An arginine on a strand of Vsr, a DNA mismatch endonuclease from Actinomycetes, stands out at this site, with aspartates beside it and an aromatic patch farther along. The binder facing it is a 63-residue miniprotein that makes contact through two helices.

Target: MSARMSRQHRRDTSPELALRRALHRRGLRYRVDATLPGIPRRRADVLFPRARLVVFVDGCFWHACPLHATQPAANGEWWRAKLEANVARDRDTDARLTASGWRVLRFWEHADMEAAAGAVETAWLAGRE

Starting binder: SETEKQIRLVKEDFREARSDHRKFKAMVREAGGSEEQLRLGRRQFRRKMRKARAILRDLLAQL

Co-folded model of the target and the binder:
Amino acid sequence: MSARMSRQHRRDTSPELALRRALHRRGLRYRVDATLPGIPRRRADVLFPRARLVVFVDGCFWHACPLHATQPAANGEWWRAKLEANVARDRDTDARLTASGWRVLRFWEHADMEAAAGAVETAWLAGRE
Amino acid sequence: SETEKQIRLVKEDFREARSDHRKFKAMVREAGGSEEQLRLGRRQFRRKMRKARAILRDLLAQL
Repeated sequence: MSARMSRQHRRDTSPELALRRALHRRGLRYRVDATLPGIPRRRADVLFPRARLVVFVDGCFWHACPLHATQPAANGEWWRAKLEANVARDRDTDARLTASGWRVLRFWEHADMEAAAGAVETAWLAGRE
Repeated sequence: SETEKQIRLVKEDFREARSDHRKFKAMVREAGGSEEQLRLGRRQFRRKMRKARAILRDLLAQL
């Protein structure tokens, strides 16, 4: 079981868990599901308080992924409006966090999570003080 | 109080997430969509519910 869980890609492993495992292997200490600083009802997927770094893993269906987003014609006007609202909410979240001195990284759930963890580690090292 | 207002809003978030998931499933089935689309949608729904529960738990702890 554990040996199979150490692989970056698994059929049933959630993208968030894959990223967290890759970060753990790199020795990074993080908080999961933490409330965003100053933004009620919104949470980080991974939070590094001392590095002032917030990480999100975005679902392809609800965040208008260019590779996997469903087209409006197939899903109607309601679906398109929902995707647009989610994108707008993401932009608002990023703007608020950036204005408060946080760095934000976003990865699609289909990303290579080992590569994503490398990018997170680089940002973490740059933001430590 | 502001905490009580946020609790009410997150409860509405639960209801909206459940309604959105039902509508999503109906649209996929009507369009002849695949089991993969249904699986991905279910995964995202569960993710939303888990996050909403965590938010509610934190807010209730503030009362």

All structures and outcomes here come from computational prediction, with no assay behind them. Each variant is ranked against the current lead, which is initially the starting binder.

Round 1. Introducing D20Y and K23W is predicted to lower binding sharply. On helix 1, both original residues lie against target W78, and D20 forms a salt bridge with target K82. The variant cannot be placed reliably, so lost charge and excess bulk are only possible explanations. The lead stays.

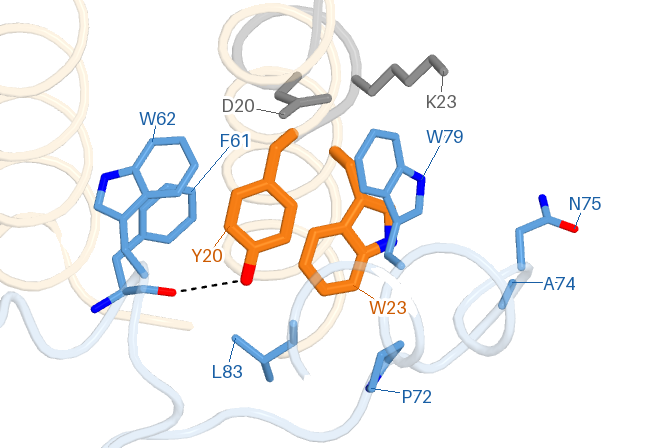
D20Y and K23W near target F61, W62, N75 and W79, with old side chains gray, new ones orange and target residues blue. Only one of the repeated predictions is pictured each time, with dashes for its possible hydrogen bonds; some don't hold up in repeat predictions, and the text doesn't count them.

Round 2. Modelled engagement by the K23I, K51Y variant persists about unchanged. Isoleucine keeps the contact with target W78. On helix 2, tyrosine trades a salt bridge with target D45 for hydrogen bonds to target D33 and D45 and contact with target R43, perhaps an even exchange. Neither substitution is kept.

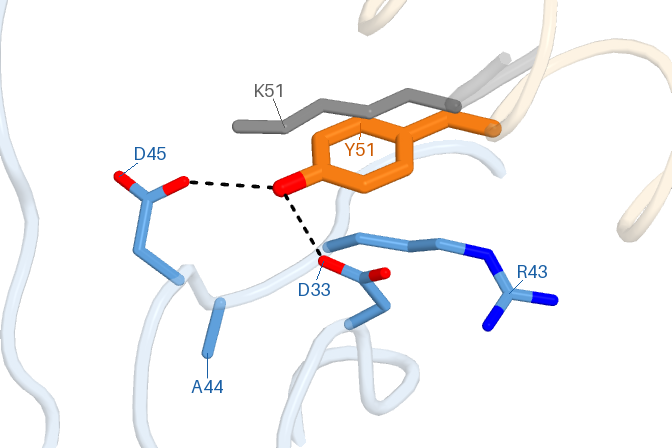
K51Y beside target D33, R43, A44 and D45.

Round 3. The D58E variant's predicted grip is no tighter or looser than before. Either acid on helix 2 pairs with target R43, which suggests the bridge tolerates extra length. D58 stays.

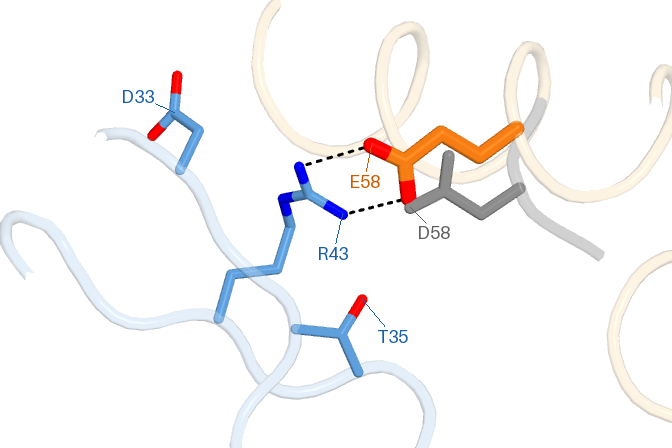
D58E with target D33, T35 and R43.

Round 4. If R39E is made, the binder is expected to bind about equally well. Neither side chain at this helix 2 position holds a lasting target contact, which probably explains why charge reversal matters so little. The lead is unchanged.

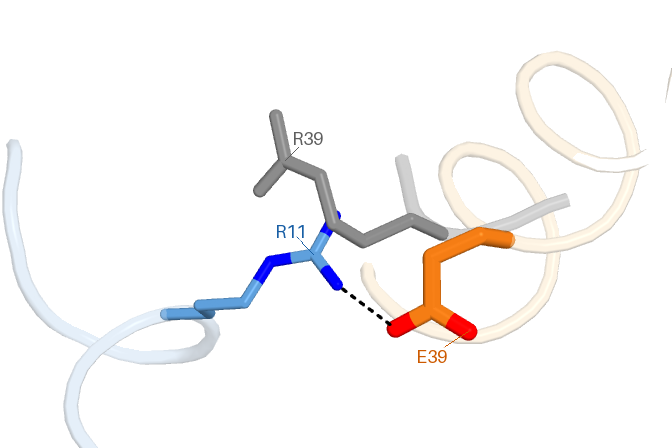
R39E and target R11.

Round 5. The computed binding outcome for R47K with K51W is a gain over the current lead. On helix 2, K47 preserves arginine's salt bridges to target E16 and D45 and its hydrogen bond to the target V57 backbone. W51 gives up a salt bridge but lies across target D33, R43, A44 and D45, hydrogen bonding to D33. The broad indole plausibly covers this surface better, although the substitutions are not tested separately. Both carry forward.

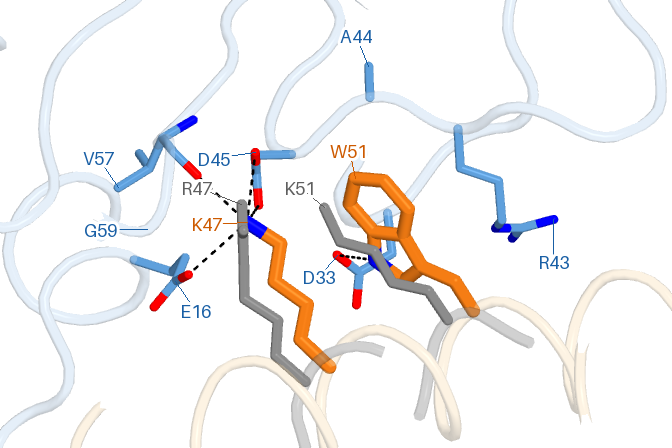
R47K and K51W among target E16, D33, R43, D45 and V57.

Round 6. Introducing L59F is predicted to raise binding. Leucine, near the end of helix 2, has no consistent partner, whereas phenylalanine reaches P40 and R41 in a target loop. Binder V10 also settles against that arginine. The larger ring seems to extend the interface, and it joins the lead.

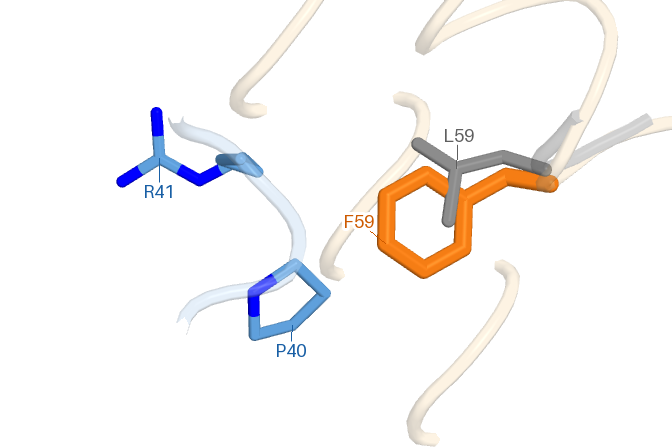
L59F beside target P40 and R41.

Round 7. Predicted engagement by the D20I, K47N variant wanes steeply. The pair removes the charges that bridge to target K82 from helix 1 and to target E16 and D45 from helix 2. That is a likely cause, but there is no trustworthy model of the new complex to check. Both are dropped.

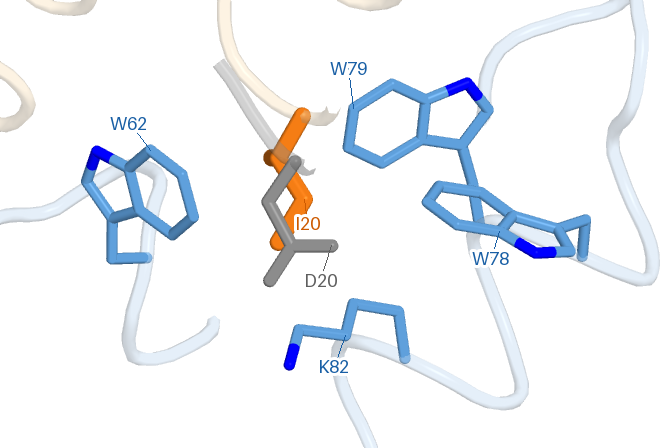
D20I with target W62, W78, W79 and K82.

Round 8. The W51R, D58S variant's modelled grip is looser than before. R51 gains salt bridges to target D33 and D45 but covers less of the strand surface. S58 loses the bridge to target R43, and binder A54 also loses contact with that residue. The new ion pairs apparently fail to compensate, and the lead stands.

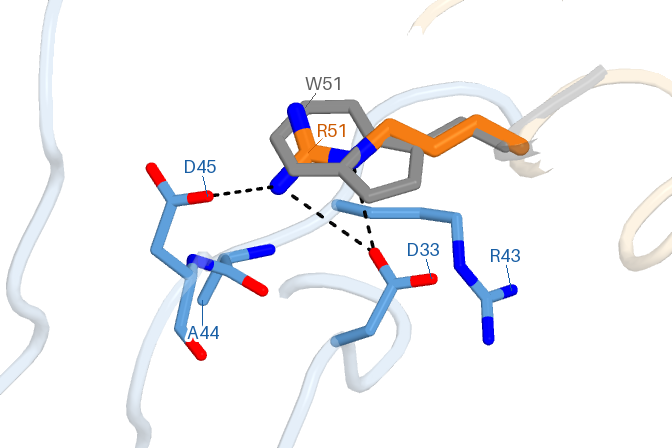
W51R beside target D33, R43, A44 and D45.

Round 9. If W51K and D58R are made, the binder is expected to bind worse. K51 recovers the bridge to target D45 at the expense of the indole's broad contact. R58 hydrogen bonds to target T35 but puts a positive charge beside target R43, where an acid used to pair. Either change could hurt, and neither is kept.

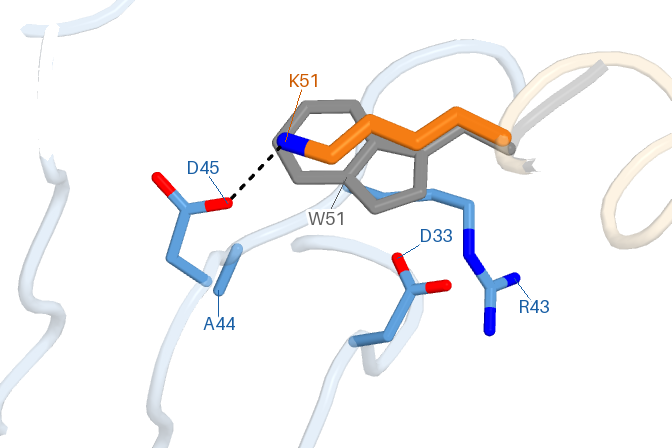
W51K with target D33, R43, A44 and D45.

Round 10. The computed outcome for R43K with K47R is a large loss. On helix 2, binder R43 rests against target P15, while its replacement finds no stable partner. R47 makes the same polar contacts as K47. Elsewhere, binder Q44 leaves target G59 and binder A54 leaves target R43. These modest changes do not readily explain so large a drop. The lead stays.

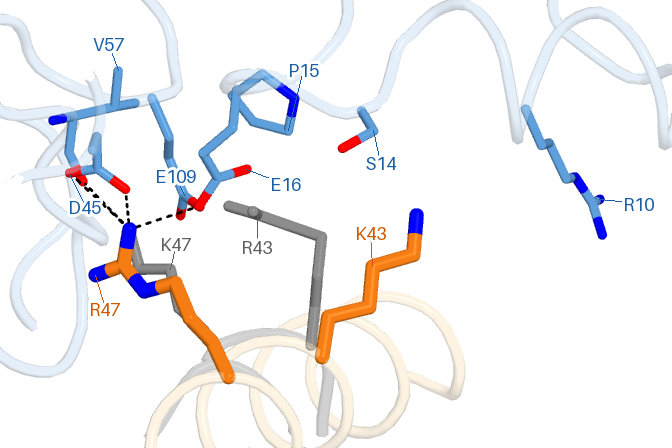
R43K and K47R near target P15, E16, D45, V57 and E109.

Round 11. Introducing A54L and I55D is predicted to raise binding. On helix 2, alanine touches only target R43, whereas L54 also reaches target D33 and hydrogen bonds to the arginine through its backbone. D55 keeps isoleucine's contact with target R41 and turns a nonpolar contact with target R43 into a salt bridge. Better filling and charge pairing may both contribute, even though binder F59 slips off target P40. Both carry forward.

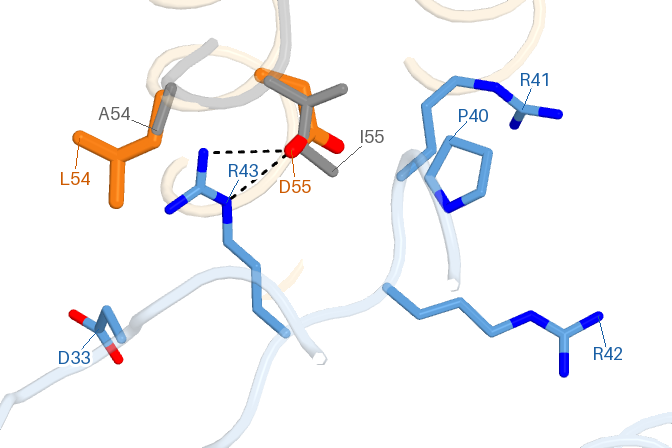
A54L and I55D beside target D33, P40, R41 and R43.

Round 12. Modelled engagement by the Q44M, L54A variant wanes. Methionine on helix 2 leans on target W62 as glutamine does, but alanine loses target D33 and only grazes target R43. Binder F24 also parts from target W62. The missing leucine is the more obvious suspect, though it is not isolated here. Neither is kept.

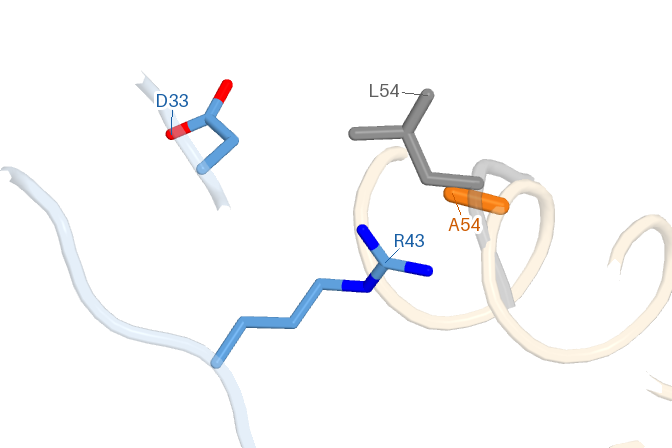
L54A with target D33 and R43.

Round 13. The Q37M variant's predicted grip is much as before. Both side chains sit against target F61 from helix 2, so a greasier residue seems to add little. Binder L54 loses touch with target D33 without an evident penalty. Q37 stays.

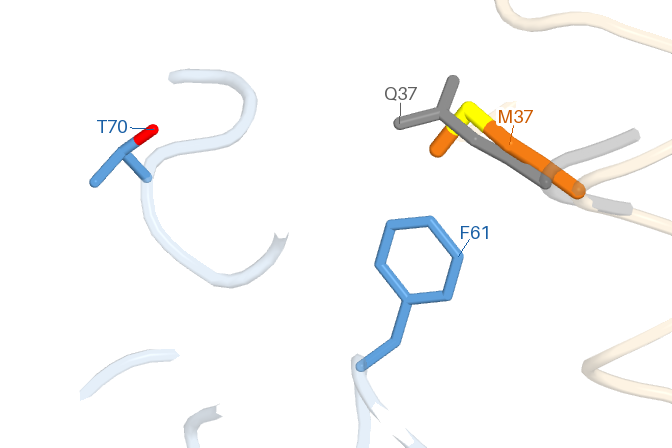
Q37M near target F61 and T70.

Round 14. If Q44R is made, the binder is expected to bind about equally well. Arginine maintains the contact with target W62, while nearby contacts shuffle: binder M27, for example, replaces binder Q37 against target F61. The gains and losses may cancel, and Q44 remains.

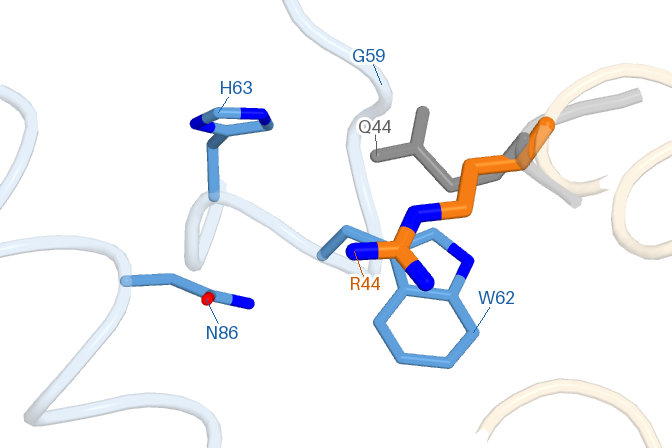
Q44R among target G59, W62, H63 and N86.

Round 15. The computed outcome for F24A with D55K is a loss. On helix 1, F24 nestles among target F61, W62 and W79, and alanine no longer reaches W79. K55 hydrogen bonds to the backbone of target R41, but approaches its positive side chain and forfeits the bridge to target R43. Reduced aromatic contact and repulsion are both plausible costs. The lead holds.

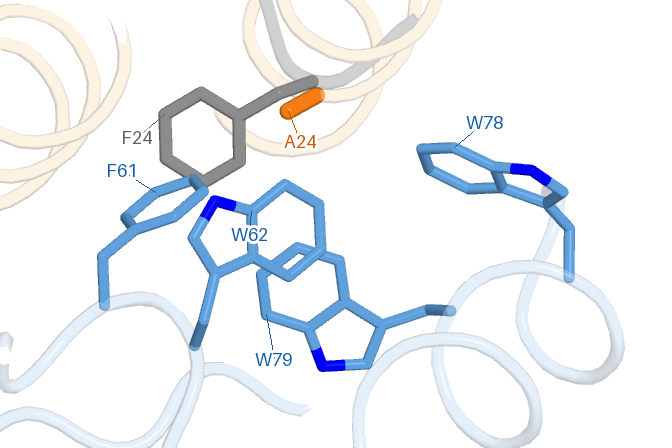
F24A with target F61, W62, W78 and W79.

Round 16. Introducing Q37V and W51H is predicted to leave binding intact. Valine still meets target F61. Histidine gives up target A44 and D45 but keeps the hydrogen bond to target D33 and the contact with target R43, so a smaller ring may suffice in this background. Neither is adopted.

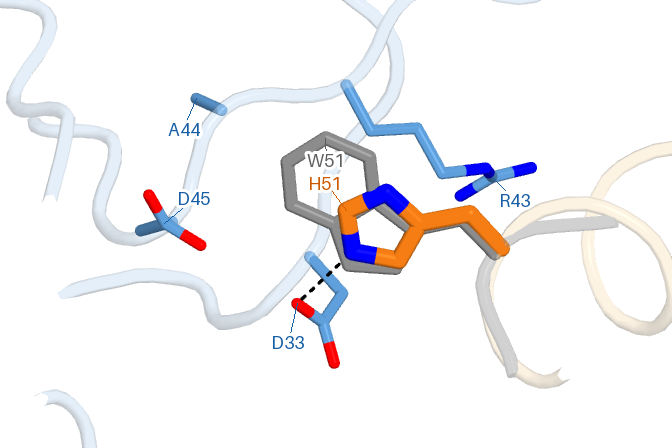
W51H beside target D33, R43, A44 and D45.

Round 17. Modelled engagement by the E16Q, D20V variant persists essentially unchanged. Both helix 1 positions lose their salt bridges to target K82, but V20 still touches that lysine and target W62, and exchanges target W78 for W79. Those bridges look dispensable here, so lost charge at position 20 may not account for rounds 1 and 7. The lead stays.

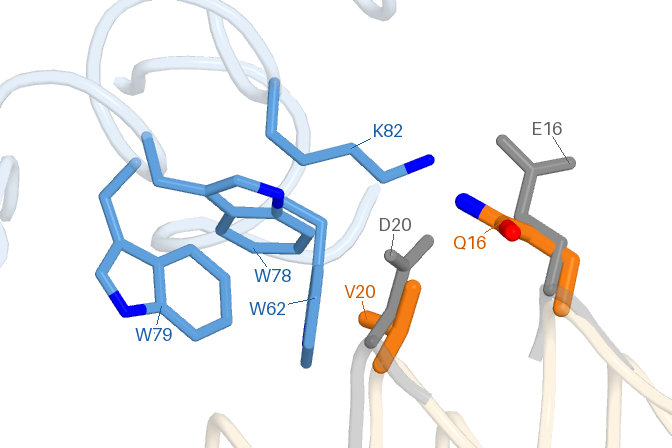
E16Q and D20V near target W62, W78, W79 and K82.

The top-ranked design is the round 11 variant, carrying R47K, K51W, A54L, I55D and L59F. It is predicted to bind far better than the start, with a confidently modelled interface.

Final binder: SETEKQIRLVKEDFREARSDHRKFKAMVREAGGSEEQLRLGRRQFRKKMRWARLDLRDFLAQL

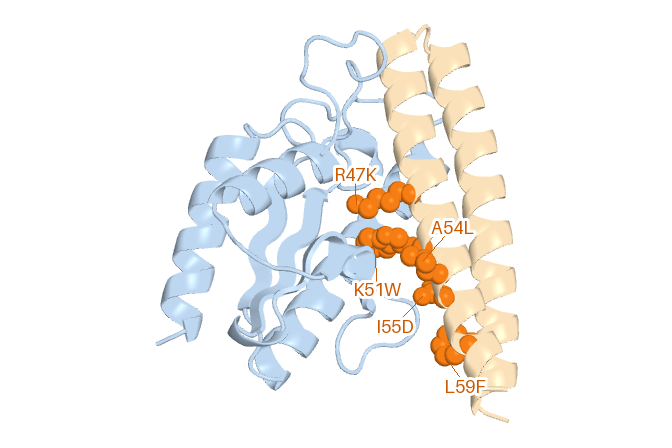
The whole final complex, with the target pale blue, the binder pale orange and the side chains that differ from the start as orange spheres.

Around target D33, R41 and R43, the predictions favor broad side chains combined with acids. On the binder, that means a hydrogen-bonding ring at 51 (tryptophan or histidine, as tyrosine brings no gain in its pairing), leucine at 54, aspartate at 55, either acid at 58 and phenylalanine at 59. Only F59 shows a predicted gain on its own.

They also favor keeping binder K47 against target E16 and D45, binder R43 by target P15 and E109, and binder F24 in the aromatic patch, though this evidence comes from paired substitutions. Binder positions 37 and 39 tolerate the changes tried, and 44 accepts arginine. The predictions argue against variants that put positive charge at 55 or 58, replace the ring at 51 with lysine or arginine, shrink 24 or 54 to alanine, combine I20 with N47, or place large aromatics at both 20 and 23.